The target is a WYL domain-containing protein, with this sequence: MNVYEALAEMRRLSEEDRSFSFSFMSYNPTKGTSDGIVYVRRGVLRHRETKEHNKNADLIEGYTDLETGEPRRFYQPLLMTFNGQKLILV

The starting binder is a nanobody (VHH), with this sequence: EVQLVESGGGLVKPGGSLRLSCAASGFTFSEYSMAWFRQAPGKEREFVSAIFTDGFTAYADSVKGRFTISRDNAKNSLYLQMNSLRAEDTAVYYCAADREDSAGSGPESFDVWGQGTLVTVSS

In silico complex, binder last:
Amino acid sequence: MNVYEALAEMRRLSEEDRSFSFSFMSYNPTKGTSDGIVYVRRGVLRHRETKEHNKNADLIEGYTDLETGEPRRFYQPLLMTFNGQKLILV
Amino acid sequence: EVQLVESGGGLVKPGGSLRLSCAASGFTFSEYSMAWFRQAPGKEREFVSAIFTDGFTAYADSVKGRFTISRDNAKNSLYLQMNSLRAEDTAVYYCAADREDSAGSGPESFDVWGQGTLVTVSS
């Protein structure tokens, strides 16, 4: 499964109010660092952010961690797994 | 100098209310997502509430319906109205700021933190 197929499935499940697991590499552009891999056991995607409020909105997915209620983000190219399946970029 | 300063903590009886404030300085407040976290003695810091630059709000399940987050960009201030307080709400409450283009999870992804304000809910 490639990243684009996983993102499409994540969006489809989110529209059905169905959660999924995934992991991604974190990135903090202010520090220029990563805090390593983030694992989300139960998540759903949020509505996409507009470019007016986030200049990287085309590359960023918003999600809610259903175990904490915390709204977070990940970069699409940094997505690593989806429902236990390792992903490829292309 | 980038700074967040919390205030408004104190001792309150169960069922009472408190309003926390967080004053921001040294950065463009309106461009940052803001959040409240809390940490009880011997426990990990946990998410309480967030408010994004577009006004989107989120709450931990344990505080939904009791706490209300708000921000005033003209005053560079973040607020947390806490109603119907319970003993399990006892914690140090932290204000945090995060860039909207940051990607991560948990407290380590936030760029700026306050030093905290203690809320004690006890008879």

The site spans strands and loops of the target. Binder framework residue F47 and CDR2 residues A50, F52, F56 and A58 gather around target P71. CDR3 follows the target strand from R72 to Y75 and reaches the loop from Y27 to T30. Numbering is sequential along each chain, rather than by an antibody scheme.

Every structure and binding effect here is computed by a predictive model, not measured. Each candidate is made from, and compared with, the best design so far, called the reference. All swaps are in the binder.

What happens when F56S in CDR2 is combined with E100N and F110Q in CDR3?

Prediction: The candidate is predicted to bind worse. In the reference, F56 rests against target R46 and P71, E100 has a backbone hydrogen bond with target R73, and F110 grazes target K31, E70 and R72. The candidate cannot be placed reliably. Losing two aromatic rings may cost packing, but no single swap can be blamed.

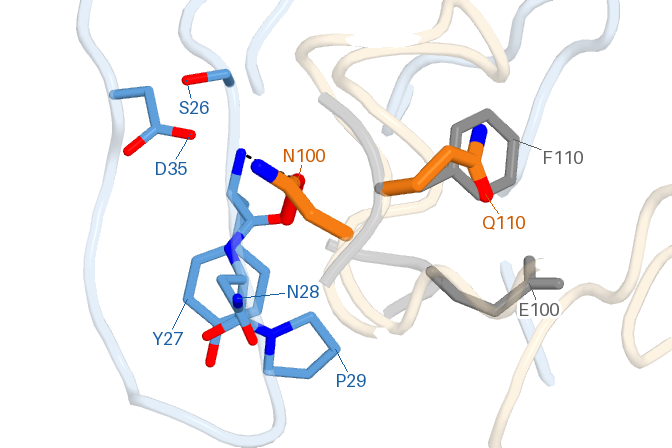
E100N and F110Q near target Y27, N28 and D35, with the old binder overlaid on the new pose, old side chains gray, new ones orange and target residues blue. Here and below, any dashes link polar atoms that lie close in one sampled model; the text counts only contacts that most of the models share.

How does A103G, in the middle of CDR3, affect binding?

Prediction: Predicted binding is reduced. A103 pairs its backbone with that of target Y27 and nestles against target F74 and Y75. With glycine, the pose is uncertain. Removing the methyl group probably sacrifices packing and loosens the loop.

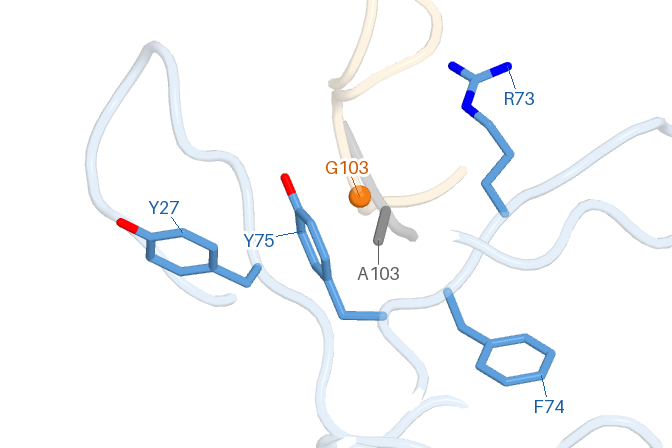
A103G beside target Y27, R73, F74 and Y75.

What does shortening a CDR3 acid through E100D do?

Prediction: It reduces predicted binding. E100 makes a backbone hydrogen bond with target R73, which aspartate could in principle keep. No dependable pose emerges, so the contacts leave this result unexplained.

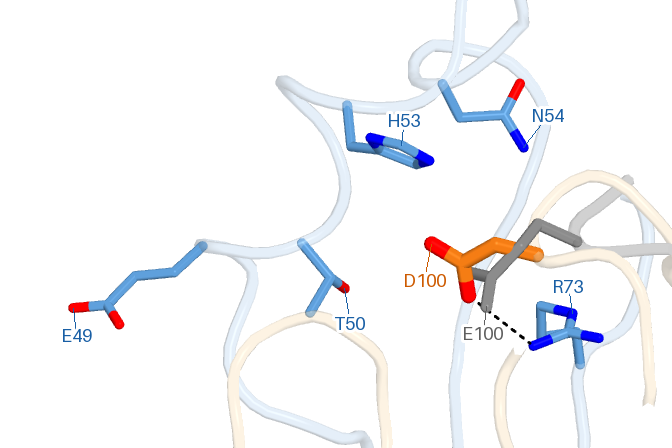
E100D with target E49, N54 and R73.

What if S105D adds a charge to CDR3?

Prediction: This candidate is expected to bind worse. S105 lies against target V38, while the aspartate variant has no trustworthy placement. A carboxylate may be hard to accommodate beside that nonpolar strand residue.

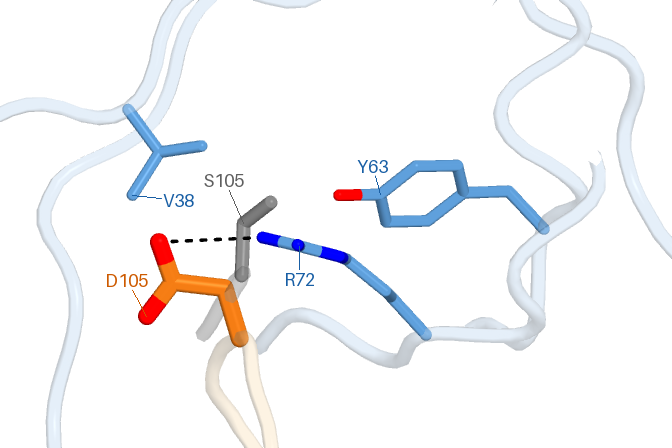
S105D near target V38, Y63 and R72.

How do the CDR3 swaps A103G, P107S and D111T fare together?

Prediction: Together they reduce predicted binding. Besides A103, they replace D111, which hydrogen-bonds to target N28 and T30, and P107, which has no lasting contact but may stiffen the loop. The new pose is unresolved. A103G is unfavorable alone, so the role of the other swaps is unclear.

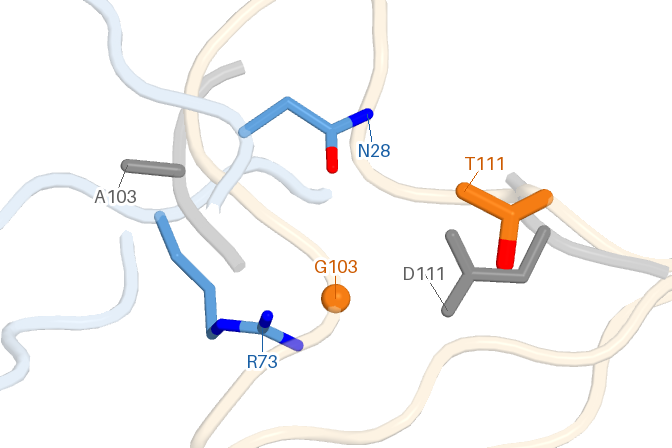
A103G and D111T with target N28 and R73, the old binder overlaid on the new pose.

What comes of adding a hydroxyl to CDR3 with F110Y?

Prediction: Predicted binding is improved, and this candidate becomes the reference. Phenylalanine only brushes target K31, E70 and R72, whereas tyrosine settles against R72. A ring with a polar tip plausibly suits this charged patch, since it can lie along arginine and also offer hydrogen bonds. Elsewhere, binder F52 gains contact with target E49, and binder S102 and G104 gain hydrogen bonds to target R73 and Y63, respectively.

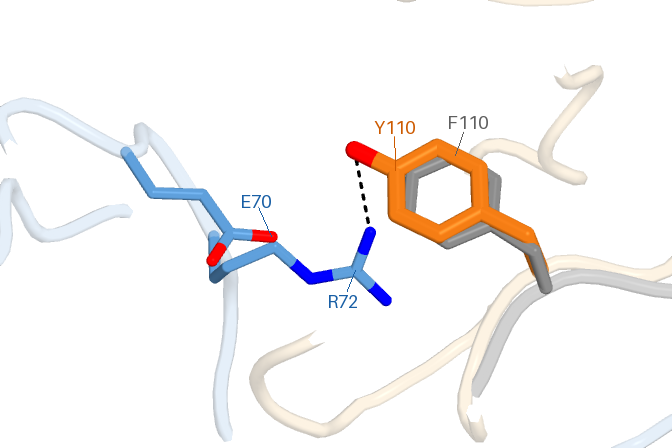
F110Y beside target E70 and R72.

What about F56H in CDR2 with D101S and S105V in CDR3?

Prediction: The combination is predicted to bind worse. The binder shifts, and H56 loses the packing on target R46 and P71. S101 only skims target N56, where D101 met P29 and Y75, and V105 leaves target V38. Any of the swaps could drive the movement.

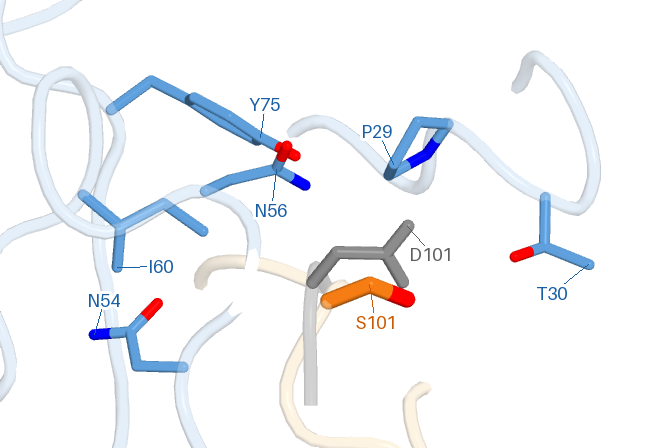
D101S with target P29, N56 and Y75.

How does the binder respond to G104W in CDR3?

Prediction: Its predicted binding is reduced. G104 uses its backbone to hydrogen-bond with target Y63 and the backbone of R73. Tryptophan instead leans on target N28 in an altered pose, and the salt bridge from binder D98 to target R72 disappears. The loop probably runs too close to the strand to admit a large ring.

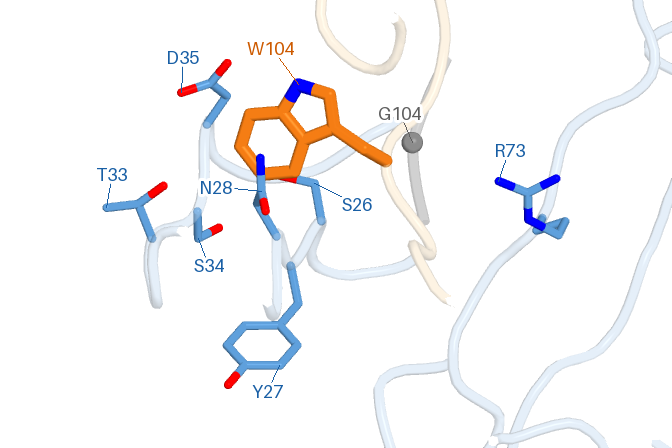
G104W among target Y27, N28, D35 and R73.

What is the effect of A103V?

Prediction: The valine variant is predicted to bind worse. It still touches target F74 and Y75 and adds I60 and R73, but loses the backbone pairing with target Y27. Binder S102 also loses a hydrogen bond to target R73. The branched side chain seems to gain packing at the expense of the loop's alignment.

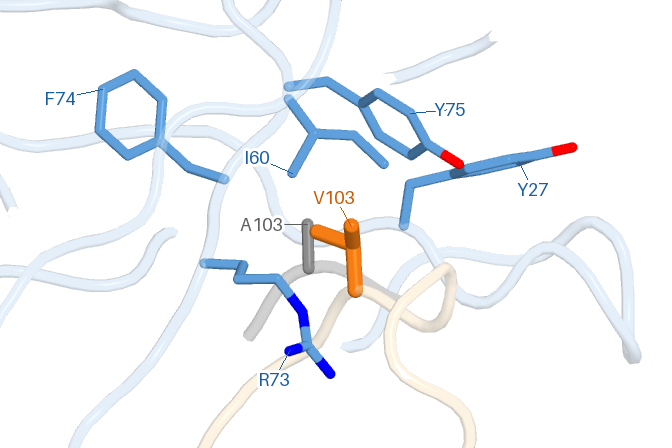
A103V with target Y27, I60, F74 and Y75.

What follows from D54N in CDR2 plus A103G and G106P in CDR3?

Prediction: Predicted binding is greatly reduced. In the reference, D54 is in faint contact with target E49, and G106 has a backbone hydrogen bond with target E70. The candidate has no reliable pose. Proline restricts the backbone and lacks an amide hydrogen, which may compound the cost of A103G, though the effects are not separated.

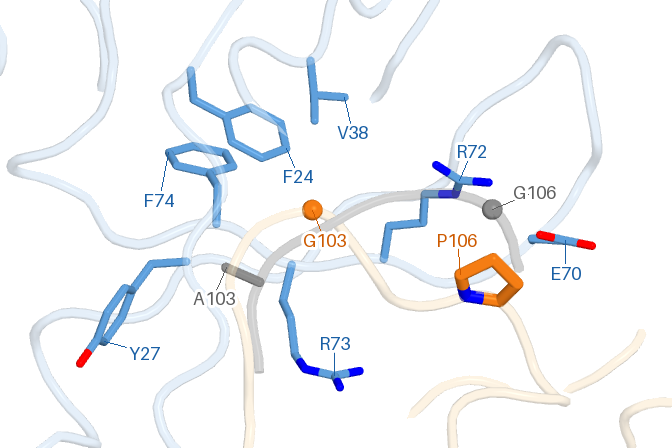
A103G and G106P near target Y27, E70, R72 and F74.

How does a larger CDR2 side chain, from A50I, perform?

Prediction: It is predicted to bind better, so A50I joins F110Y in the reference. Both alanine and isoleucine touch target P71, and the larger group may cover that nonpolar ring more fully. CDR3 adjusts too: binder E100 gains a salt bridge with target K51 and binder S102 a hydrogen bond to target N28, while some packing on target P29 is lost.

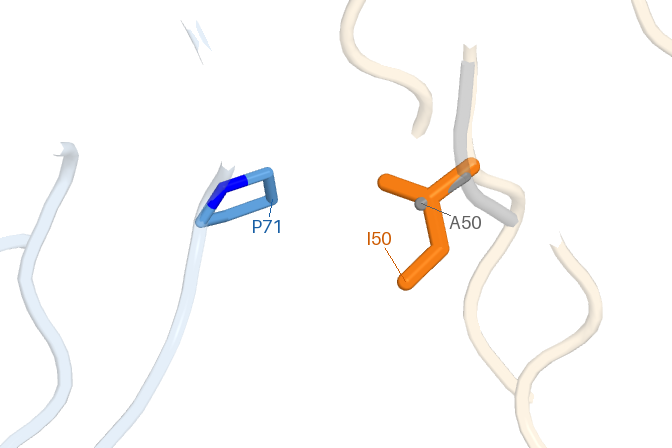
A50I beside target P71.

What does E100D do in this reference?

Prediction: Here predicted binding is sharply reduced. E100 has a salt bridge with target K51 and backbone hydrogen bonds with N54 and R73. In a changed pose, D100 bonds to target N28 and R72 but lies near the negative charge of target D35, and binder I50 leaves target P71. The shorter acid may lack the reach to maintain the original arrangement.

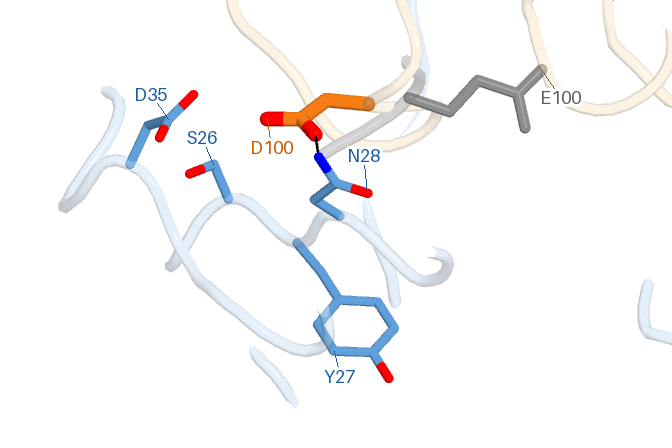
E100D near target N28 and D35, the old binder overlaid on the new pose.

What if E108S removes a charge from CDR3?

Prediction: Predicted binding is essentially unchanged, and the reference keeps E108. The glutamate sits close to target D35, another acid, while serine makes only glancing contact there. Relieving that apparent repulsion brings no clear benefit, perhaps because water already screens it.

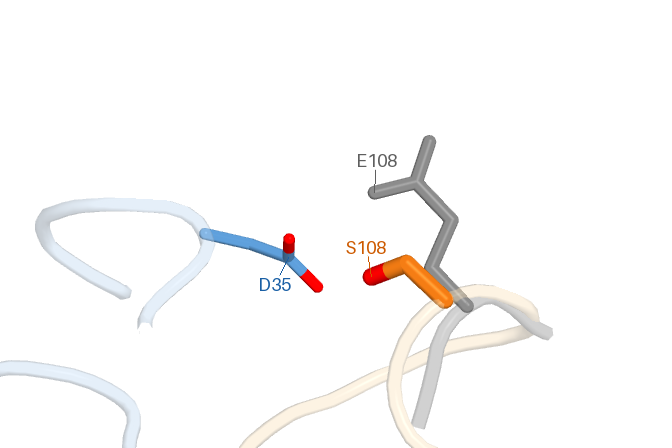
E108S beside target D35.

How do I50A and F52L in CDR2 combine with S102N in CDR3?

Prediction: They improve predicted binding, and all three enter the reference. Position 50 returns to alanine, still against target P71. L52 keeps the P71 contact but lacks phenylalanine's contact with target R46. N102 packs against target N28, where serine made a hydrogen bond, and retains the backbone bond with target R73. Binder R99 regains its own backbone bond with R73, while binder E100 loses its bridge to target K51. These exchanges do not reveal which swap is responsible.

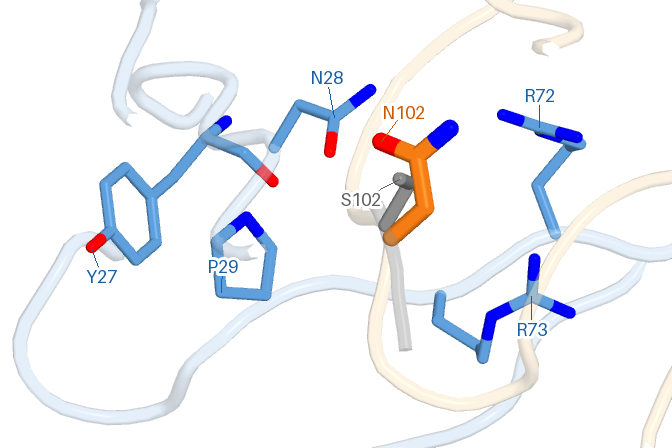
S102N with target N28, P29 and R73.

What happens with N102H, G104W and S105V, all in CDR3?

Prediction: The candidate is predicted to bind worse. The pose changes so that V105, leaving target V38, takes up the contacts with target Y27, F74 and Y75 that A103 makes in the reference. H102 meets target P29 and T30, W104 lies on target N28 and P29, and binder F56 loses target P71. G104W also moves the binder on its own, so it is a plausible contributor.

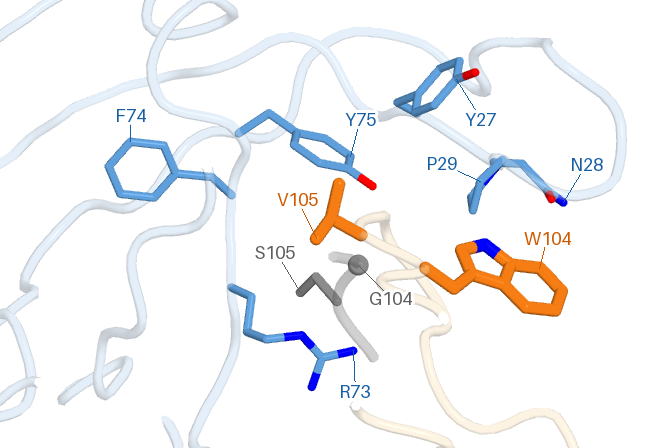
G104W and S105V near target Y27, N28, F74 and Y75, the old binder overlaid on the new pose.

What does A103D do?

Prediction: It is predicted to bind far worse. Aspartate gives up the backbone pairing with target Y27 and the packing on F74 and Y75, and scarcely reaches R73. Binder N102, S105 and Y110 lose packing as well. Burying a charge against the aromatic patch is probably too costly.

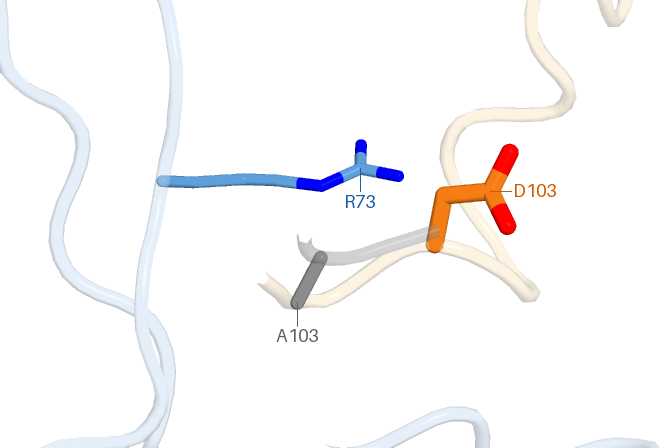
A103D near target R73, the old binder overlaid on the new pose.

How does CDR3 respond to D98I, D101E and A103G?

Prediction: Predicted binding is reduced. I98 cannot form aspartate's salt bridges with target R72 and R73. E101 loses the contact with target P29 and the backbone bond with Y75, and G103 only grazes target Y27, R73 and Y75. Given its result alone, A103G may account for much of the decline.

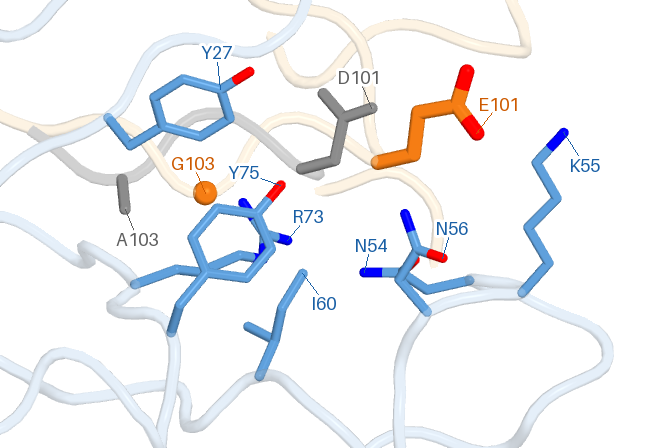
D101E and A103G with target Y27, N56, I60 and Y75.

And D98G by itself?

Prediction: Predicted binding stays about the same, so the reference keeps D98. Glycine loses the salt bridges with target R72 and R73, and some packing elsewhere is lost or rearranged. The contacts do not explain this tolerance, but it suggests that the bridges contribute little net benefit.

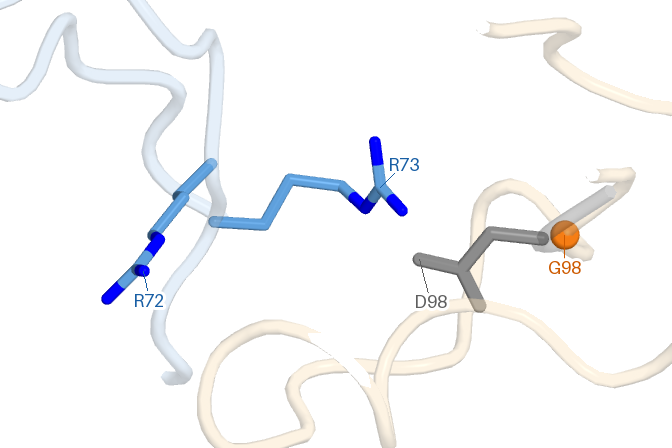
D98G beside target R72 and R73.

The best design overall carries F52L, S102N and F110Y. It is predicted to bind far better than the start, with a confidently modelled interface.

Its sequence is: EVQLVESGGGLVKPGGSLRLSCAASGFTFSEYSMAWFRQAPGKEREFVSAILTDGFTAYADSVKGRFTISRDNAKNSLYLQMNSLRAEDTAVYYCAADREDNAGSGPESYDVWGQGTLVTVSS

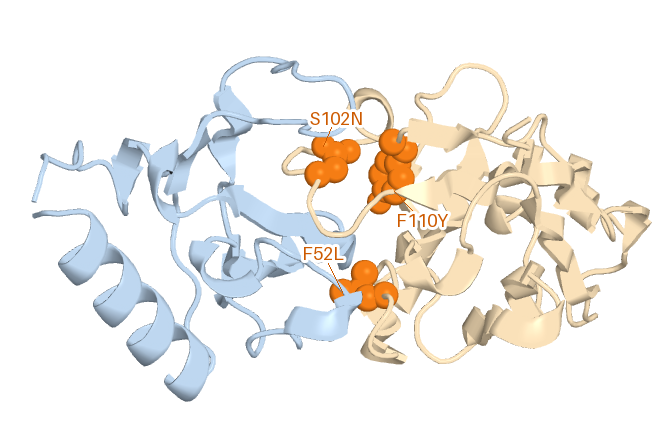
The whole final complex, with the target pale blue, the binder pale orange and the side chains that differ from the start as orange spheres.

What does this target want from a binder?

The predictions favor a CDR3 whose backbone fits closely against target Y27 and the strand from R72 to Y75. Binder position 103 needs a small nonpolar side chain, with alanine preferred to glycine, valine and especially aspartate. Glycine is preferred to tryptophan at 104, serine to aspartate at 105, and glutamate to aspartate at 100. Position 110 favors tyrosine, which in the best design lies against target R72 and hydrogen-bonds to both E70 and R72.

Around target P71, the predictions favor nonpolar cover from binder positions 47, 50, 52, 56 and 58. Isoleucine at 50 helps alongside F52, while the best design combines A50 and L52 with N102 beside target N28.

Charge pairing alone is a poor guide, since removing either the D98 salt bridges or the E108 repulsion leaves predicted binding about level. The changes to avoid are chiefly those that crowd, loosen or charge binder positions 103 to 105, or shorten the acid at 100.